The starting design was an antibody Fv directed at a bacterial protein annotated as "RNA signal recognition particle 4.5S RNA".

Target sequence: MPKYVDGFVLPVPKKNLAAYFKMAKAASKVWRDHGALEYRECVGEDMKVKFGTPFPKQMNCKPSETVVFSWIVYKSRAHRDQVNAKVMKDPRIAEMCDEKNMPFDAKRMLYGGFSVAVEI

Starting design: VH: EVQLVQSGAEVKKPGESLKISCKGSGYWPFAGLVGWVRQMPGKGLEWMGIIYLLDSDTRYSPSFQGQVTISADKSITTAYLQWSSLKASDTAMYYCARSNPFISPNVLFLWGQGTLVTVSS VL: DIVMTQTPLSSPVTLGQPASISCRSSQSLLDDFGKNWLSWLQQRPGQPPRLLIYEASYRASGVPDRFSGSGAGTDFTLKISRVEAEDVGVYYCMQTLEIPWTFGGGTKVEIK

Modelled complex:
Amino acid sequence: MPKYVDGFVLPVPKKNLAAYFKMAKAASKVWRDHGALEYRECVGEDMKVKFGTPFPKQMNCKPSETVVFSWIVYKSRAHRDQVNAKVMKDPRIAEMCDEKNMPFDAKRMLYGGFSVAVEI
Amino acid sequence: EVQLVQSGAEVKKPGESLKISCKGSGYWPFAGLVGWVRQMPGKGLEWMGIIYLLDSDTRYSPSFQGQVTISADKSITTAYLQWSSLKASDTAMYYCARSNPFISPNVLFLWGQGTLVTVSS
Amino acid sequence: DIVMTQTPLSSPVTLGQPASISCRSSQSLLDDFGKNWLSWLQQRPGQPPRLLIYEASYRASGVPDRFSGSGAGTDFTLKISRVEAEDVGVYYCMQTLEIPWTFGGGTKVEIK
């Protein structure tokens, strides 16, 4: 059974980064408590690239925004589905989900699940 | 615990309006969809339509297009099913159900307890 | 509209024996990514529907492993390896490949 990855790419206003990573740290504990193998939140750093399309350009980022690239690793697709079912029921997640105080715009987030095809 | 709680049973007359509700919890306000399903007495399940919660995009079964309105109020985590003029043939059990987009899109993972609507003269 | 046909209409089963329910769709439920958009629901007497199986073969959280789904394309099967008294009810297949989403007619499982 191949490992499985949930991937996220989103613009975050630079002024909201501290609030975003506070929320992300709390969320990481919930996913890890329910059995996720890895949880990462990464802020864009080397974004002025000349090969391919830069993330900020593709995401239509304003100069006041940065790109966050995040992923969660699971044992399999079935494990990911089991973990995410438990996370949805966890009251700590419900406490985070206040649309009025979200540090990012969920409509601009890219999200998807990936099956690991190659690993070493 | 995540639950879907529907409004209570209704007894109505033909021609009256009605709006029934489905209230949820969890990450309800941002993602996924809510569907509505009819079950007429002694019959199977019929899909009525869905609303996508992020943008309020709403899709109806042709059998129900123009007959009902599906809507949502994200500020109170509630979806609605509404008739402007009930018919006796609307007598049925009505279920709401919601997806979990972090597992599989377009799959109804969680179901409400149902709302019985009785329409009689 | 995709028509979903279930057989049998009624399945009387001896406790502890297997049960098998068939669902056939009028068109393939396979999408461009190789997923079959077929769900199985259980409705116990007097209760709301409950999701058992999604994407043809994945068990929903909290569903016992005696329930399994298989099949692809137009032909799908729900199996109960050992029927228990609590498994009495009506089972529905449902496609979510195309709007309008459609259900099968249901299969009543009962203890004989």
């Amino acid at each position: 059974m191949p490992k499985y990855v949930d991937g996220f790419v989103l613009p975050v206003p630079k002024k909201n980064l501290a609030a975003y990573f506070k929320m992300a740290k709390a969320a990481s504990k919930v996913w890890r408590d329910h059995g996720a193998l890895e949880y990462r939140e990464c802020v864009g750093e080397d974004m002025k690239v000349k090969f391919g399309t830069p993330f900020p350009k593709q995401m239509n980022c304003k100069p006041s925004e940065t790109v966050v690239f995040s992923w969660i690793v699971y044992k399999s697709r079935a494990h990911r589905d089991q973990v995410n079912a438990k996370v949805m029921k966890d009251p700590r997640i419900a406490e985070m989900c206040d649309e009025k105080n979200m540090p990012f715009d969920a409509k601009r987030m890219l999200y998807g699940g990936f099956s690991v095809a190659v690993e070493i | 615990e995540v639950q879907l709680v529907q409004s209570g049973a209704e007894v109505k007359k033909p021609g009256e309006s009605l709006k029934i509700s489905c209230k949820g919890s969890g990450y309800w306000p941002f993602a996924g969809l809510v569907g509505w399903v009819r079950q007429m007495p002694g019959k199977g399940l019929e899909w009525m339509g869905i609303i996508y919660l992020l943008d309020s995009d709403t899709r109806y079964s042709p059998s129900f297009q123009g007959q009902v309105t599906i809507s949502a109020d994200k500020s109170i985590t509630t979806a609605y099913l509404q008739w402007s003029s009930l018919k006796a043939s609307d007598t049925a059990m009505y279920y709401c159900a919601r997806s979990n987009p972090f597992i599989s899109p377009n799959v109804l993972f969680l179901w409400g307890q149902g709302t019985l609507v009785t329409v009689s003269s | 509209d995709i028509v979903m046909t279930q057989t049998p209409l009624s399945s009387p089963v001896t406790l502890g024996q297997p049960a098998s329910i068939s669902c056939r769709s009028s068109q393939s439920l396979l999408d461009d990514f190789g997923k079959n958009w077929l769900s199985w629901l259980q409705q116990r007497p007097g209760q709301p529907p409950r999701l058992l199986i999604y994407e043809a073969s994945y068990r929903a959280s909290g569903v016992p492993d005696r329930f399994s789904g298989s099949g692809a394309g137009t032909d799908f099967t729900l199996k109960i390896s050992r029927v228990e008294a609590e498994d009495v009810g009506v089972y529905y297949c449902m496609q979510t490949l195309e709007i309008p989403w459609t259900f099968g007619g249901g299969t009543k499982v009962e203890i004989k």

Numbering is sequential along each chain. In heavy CDR3, the backbone of Phe102 and Ile103 hydrogen-bonded to Arg77, Arg80 and Asn84 on a target helix. Light Tyr54 hydrogen-bonded to target Asp81, and light Glu55 formed a salt bridge with target Arg77. Heavy Phe30 and Leu54 covered a second patch, comprising target Glu99, Met102 and Lys107. All structures were computed, and every binding outcome is a prediction from a modelled interface, not a measurement.

## Mutant 1

Valine replaced heavy Ile103, which lay against target Asp81, Asn84 and Ala85, and arginine replaced light Tyr58, which rested on target Arg77. Following these substitutions, the complex was predicted to be more stable, and this mutant became the template for further changes. Both residues kept their predecessors' contacts, although heavy Phe30 lost target Met102. The contacts did not explain the gain, especially as two arginines now met.

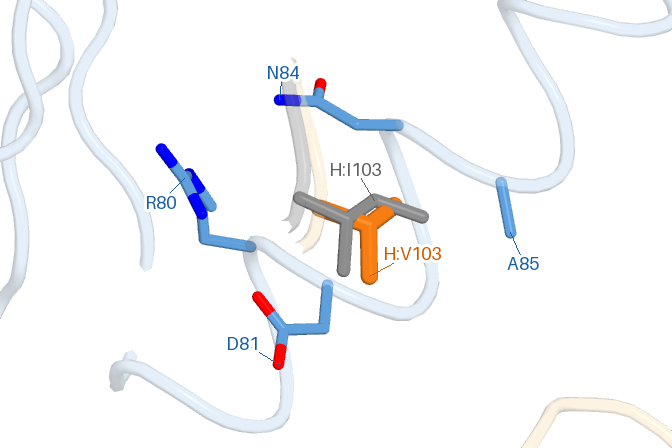
Valine (orange) in place of heavy Ile103 (gray), with target Arg80, Asp81, Asn84 and Ala85 (blue). Only one of the repeated predictions is pictured each time, with dashes for its possible hydrogen bonds; a bond that most other predictions lack is treated as absent in the text.

## Mutant 2

This mutant had glutamate in place of heavy Tyr27, which touched target Lys89, and methionine in place of heavy Val103, on the target helix. Here predicted binding fell sharply, and the template was kept. No reliable pose emerged. Methionine may have crowded the helix, or the lost ring may have mattered.

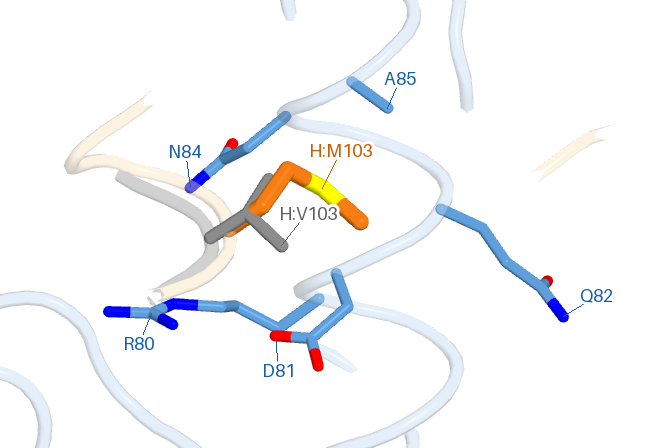
Methionine in place of heavy Val103, overlaid on the template pose near target Asp81, Asn84 and Ala85.

## Mutant 3

Lysine replaced heavy Leu54, which contacted target Ala106 and Lys107. Near target Arg77, aspartate replaced light Lys35 and tyrosine replaced the salt-bridging light Glu55. The mutant was predicted to be strongly affinity-lowering and was dropped. Its placement was uncertain, with the lost salt bridge and repulsion from target Lys107 both plausible causes.

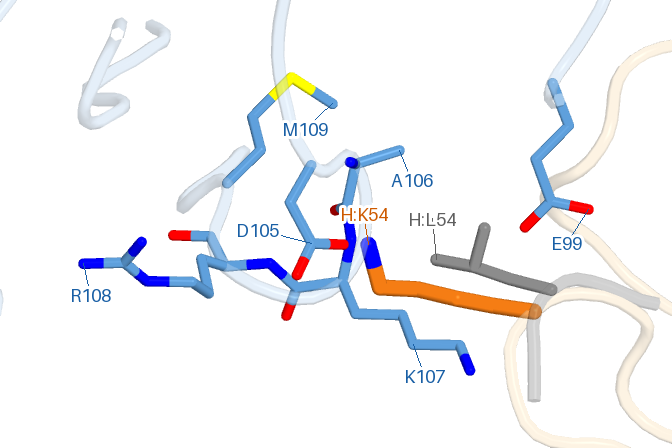
Lysine in place of heavy Leu54, overlaid on the template pose near target Ala106 and Lys107.

## Mutant 4

Alanine replaced heavy Asp55, which grazed target Lys107, and aspartate replaced heavy Phe102, which lay against target Asn84 and Tyr111. Following these substitutions, the modelled complex was far less stable, so the template stood. No dependable pose was found, perhaps because a small, charged side chain could not replace aromatic packing.

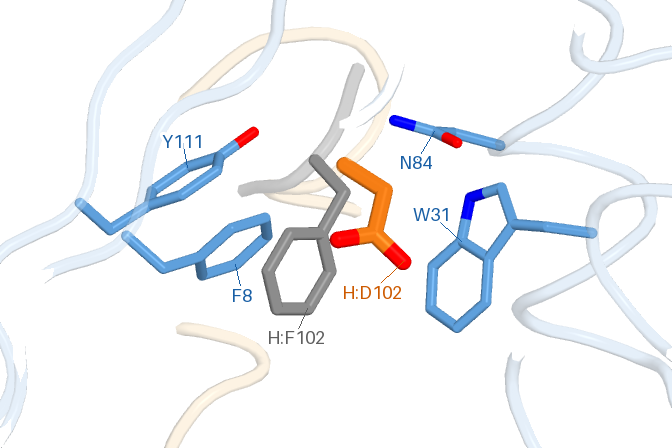
Aspartate in place of heavy Phe102, overlaid on the template pose near target Phe8, Asn84 and Tyr111.

## Mutant 5

Asparagine took the place of heavy Phe30, which rested on target Glu99, and serine that of heavy Arg98, which brushed target Met88. Here computed binding dropped steeply, and neither was retained. The asparagine only skimmed target Glu99, Ala106 and Lys107, and the serine made no lasting contact, suggesting a loss of packing.

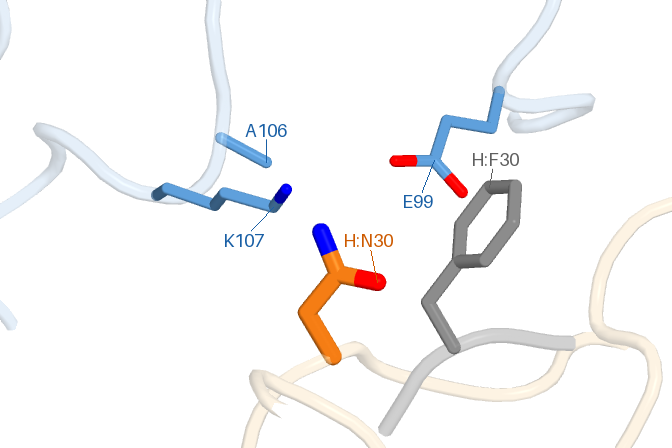
Asparagine in place of heavy Phe30, with the template overlaid on the new pose near target Glu99, Ala106 and Lys107.

## Mutant 6

Glutamate replaced heavy Asp55 and tyrosine replaced heavy Ser104, residues that lightly touched target Lys107 and Arg77, respectively. The pair was classed as strongly affinity-lowering in the prediction and was discarded. The glutamate made no steady contact, and the tyrosine still only grazed target Arg77. Heavy Phe30 gained packing, but heavy Val103 lost its backbone hydrogen bond to target Arg77, possibly because the bulky tyrosine shifted the loop.

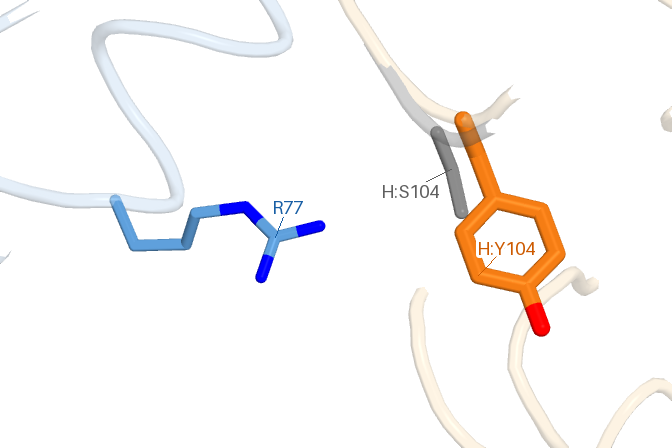
Tyrosine in place of heavy Ser104, with target Arg77.

## Mutant 7

Isoleucine replaced heavy Pro29, which touched target Cys97, and methionine replaced heavy Ala31, which had no regular contact. The resulting complex was predicted to be more stable and became the template. The isoleucine made no steady contact, the methionine brushed target Met109, and heavy Phe30 regained target Met102. The substitutions may have helped by reseating the ring between them.

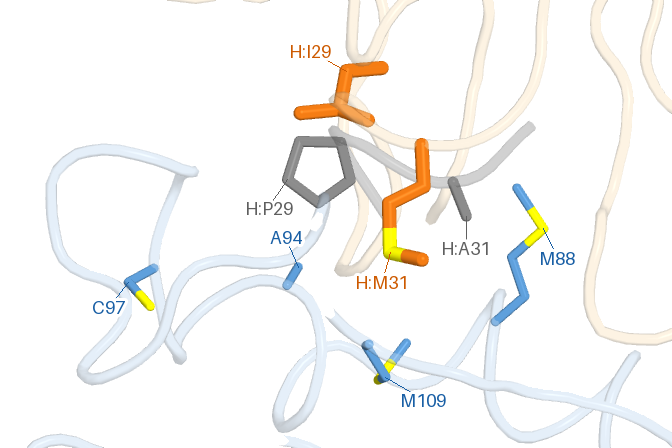
Isoleucine and methionine in place of heavy Pro29 and Ala31, with target Met88, Ala94, Cys97 and Met109.

## Mutant 8

Threonine replaced heavy Leu54 (against target Ala106 and Lys107), proline replaced heavy Phe102 (against target Asn84 and Tyr111), and leucine replaced light Arg58 (against target Arg77). Here expected binding was much weaker, and the template was unchanged. The Fv could not be placed reliably. Proline removed an aromatic ring and may have distorted the hydrogen-bonding backbone, but its effect was not isolated.

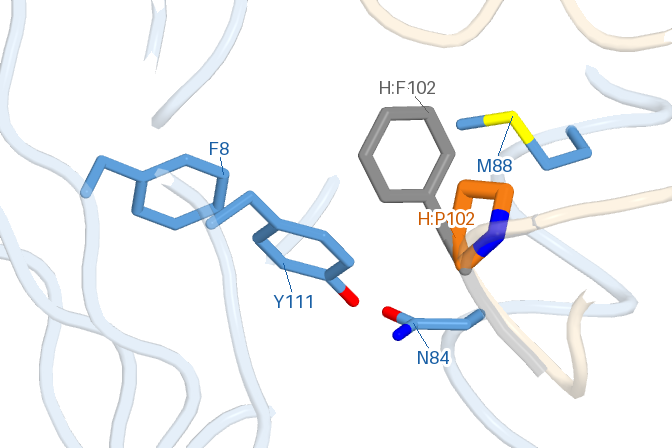
Proline in place of heavy Phe102, with target Phe8, Asn84, Met88 and Tyr111.

## Mutant 9

Aspartates stood in place of light Glu55 and Arg58, both partners of target Arg77. The mutant was computed to be strongly affinity-lowering and was set aside. No clear pose formed. Added negative charge was apparently not enough near this arginine, perhaps because the shorter side chains lacked reach.

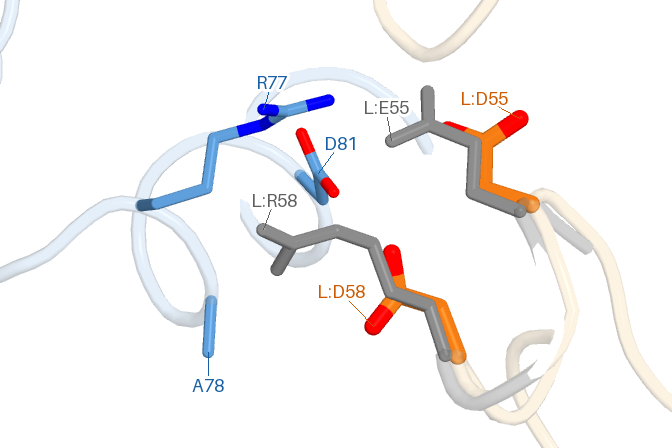
Aspartates in place of light Glu55 and Arg58, with target Arg77, Ala78 and Asp81.

## Mutant 10

Lysine replaced heavy Phe30, which covered target Glu99 and Met102. Arginine replaced light Tyr54, the hydrogen-bond partner of target Asp81, and isoleucine replaced light Ser61, which skimmed target Ala85 and Lys89. Following these substitutions, predicted stability was far lower, and none was kept. The pose was unresolved. Positive charges seemed poor replacements for the rings, despite their acidic neighbours.

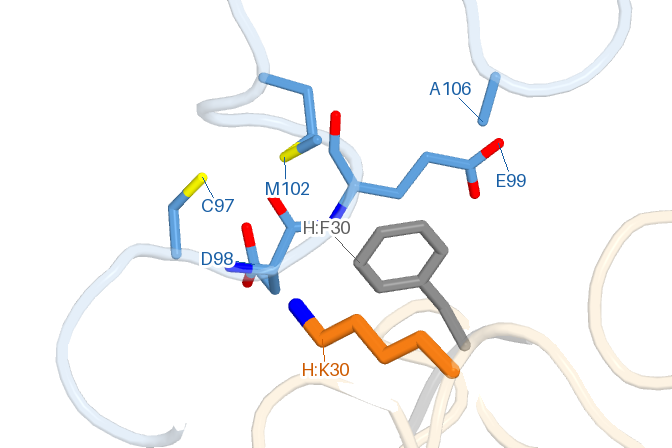
Lysine in place of heavy Phe30, overlaid on the template pose near target Glu99 and Met102.

## Mutant 11

In the heavy chain, leucine replaced Phe30 (on target Glu99 and Met102), arginine replaced Leu54 (on target Ala106 and Lys107), and valine replaced Arg98 (grazing target Met88). Here predicted binding declined, and the template stayed. The leucine only brushed target Glu99, the arginine held only target Lys107, and the valine made no steady contact. Thinner packing on this patch probably outweighed a new contact between heavy Phe102 and target Met88.

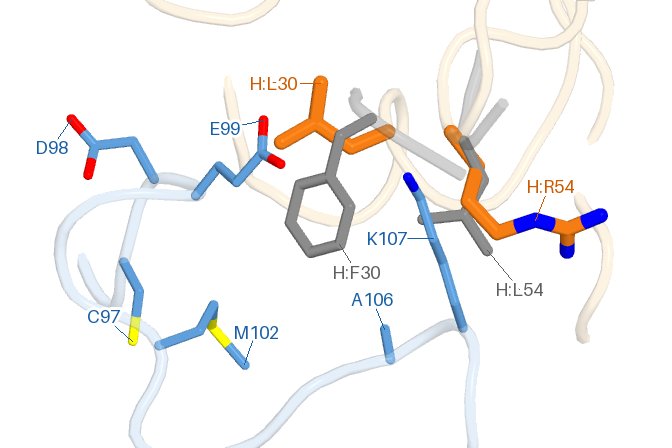
Leucine and arginine in place of heavy Phe30 and Leu54, with target Glu99, Met102, Ala106 and Lys107.

## Mutant 12

Tyrosines replaced light Phe33 and Ser57, neither of which consistently touched the target. The mutant was predicted to be roughly affinity-preserving and was not adopted. Heavy Phe102 picked up target Met88, but both tyrosines stayed out of steady contact, which likely explained the tolerance.

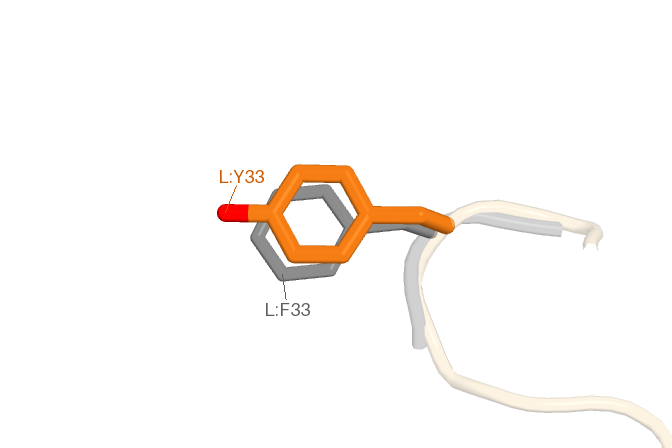
Tyrosine in place of light Phe33, with no target residue near enough to draw.

## Mutant 13

Methionine replaced heavy Phe30, on target Glu99 and Met102, and glutamine replaced light Arg58, on target Arg77. Following this pair, the modelled complex was much less stable, and the template remained. The methionine kept both contacts and heavy Phe102 gained target Met88, but the glutamine lost target Arg77. That loss may have contributed, as may the missing ring.

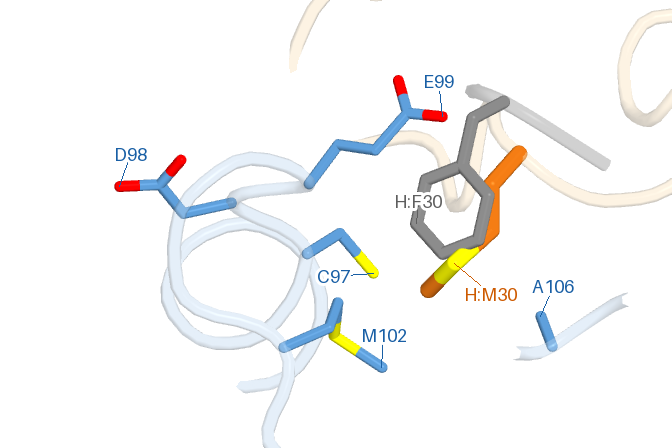
Methionine in place of heavy Phe30, with target Glu99, Met102 and Ala106.

## Mutant 14

Tyrosine and glutamate replaced heavy Asn106 and Phe109, neither in steady contact, and asparagine replaced light Lys35, whose charge sat near target Arg77. Here predicted binding rose, and all three entered the template. The asparagine grazed target Arg77, while the new heavy residues remained out of contact. Heavy Phe102 gained packing against target Met88, as did light Tyr54 against target Asp81. Relief of charge repulsion was plausible but was not tested alone.

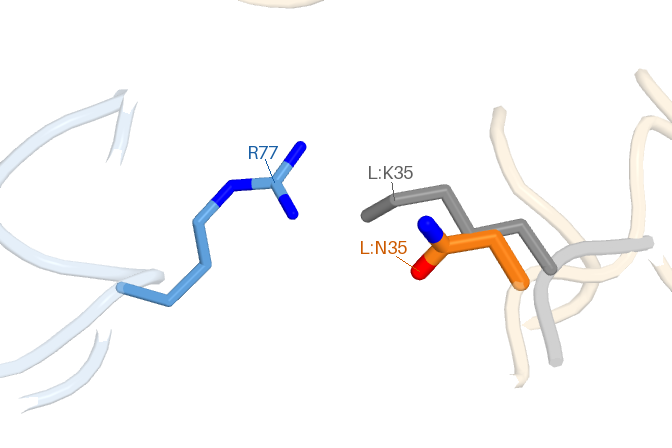
Asparagine in place of light Lys35, with target Arg77.

## Mutant 15

Threonine replaced heavy Ser104, which brushed target Arg77, and asparagine replaced light Tyr54, which both packed against and hydrogen-bonded to target Asp81. The mutant was predicted to be strongly affinity-lowering and was not carried forward. No trustworthy pose resulted. Asparagine may have fallen short of target Asp81, or threonine may have disturbed heavy CDR3.

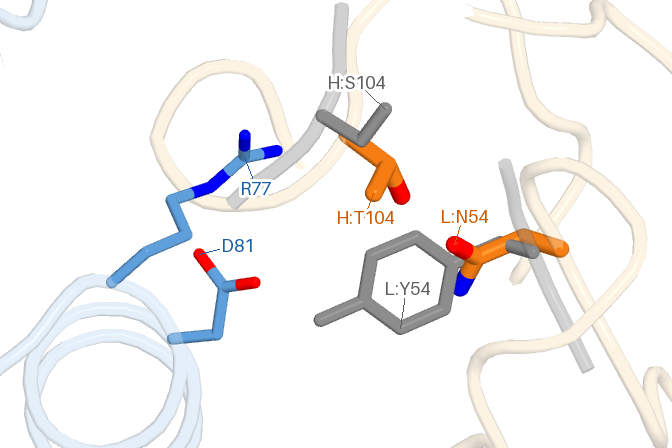
Asparagine in place of light Tyr54 and threonine in place of heavy Ser104, with target Arg77 and Asp81.

## Mutant 16

In the heavy chain, asparagine replaced Gly26 (grazing target Ala94), histidine replaced Phe30 (on target Glu99, Met102 and Ala106), and aspartate replaced Phe102 (on target Asn84, Met88 and Tyr111). Following these substitutions, the computed complex was far less stable, and the template was kept. The Fv had no settled placement, probably because both phenylalanines gave way to polar residues.

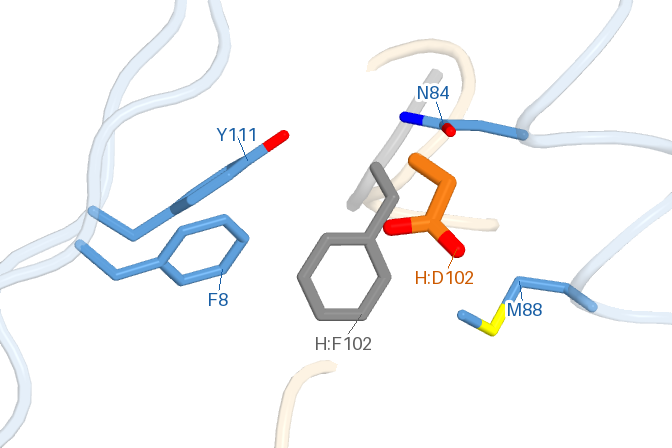
Aspartate in place of heavy Phe102, overlaid on the template pose near target Asn84, Met88 and Tyr111.

## Final design and target preferences

Mutant 14 was the best design overall, with predicted binding far above that of the start: VH: EVQLVQSGAEVKKPGESLKISCKGSGYWIFMGLVGWVRQMPGKGLEWMGIIYLLDSDTRYSPSFQGQVTISADKSITTAYLQWSSLKASDTAMYYCARSNPFVSPYVLELWGQGTLVTVSS VL: DIVMTQTPLSSPVTLGQPASISCRSSQSLLDDFGNNWLSWLQQRPGQPPRLLIYEASRRASGVPDRFSGSGAGTDFTLKISRVEAEDVGVYYCMQTLEIPWTFGGGTKVEIK

It carried heavy Ile29, Met31, Val103, Tyr106 and Glu109, with light Asn35 and Arg58. In its confidently modelled interface, heavy Tyr27 also hydrogen-bonded to the backbone of target Lys89, and heavy Lys74 formed a salt bridge with target Glu99.

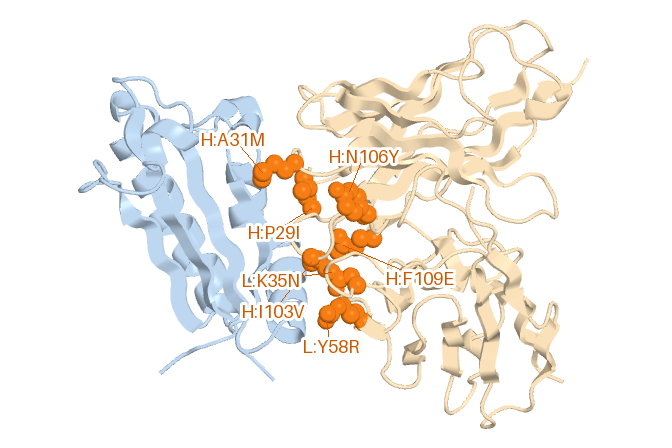
The final complex, with the target pale blue, the Fv pale orange and the substituted side chains as orange spheres.

Because substitutions always came in groups, individual preferences remain inferences. At the target helix, the predictions favored aromatic heavy Phe102, compact Val103 and small Ser104, with the loop's backbone hydrogen bonds intact. Around target Arg77 and Asp81, they favored light Tyr54 for its hydrogen bond, Glu55 for its salt bridge, the long Arg58 for packing and a neutral residue at position 35. On the second patch, they favored hydrophobic heavy Phe30 and Leu54. The changes to avoid were replacing either heavy phenylalanine at the interface, making heavy Leu54 polar, enlarging heavy Ser104, and shortening light Tyr54, Glu55 or Arg58.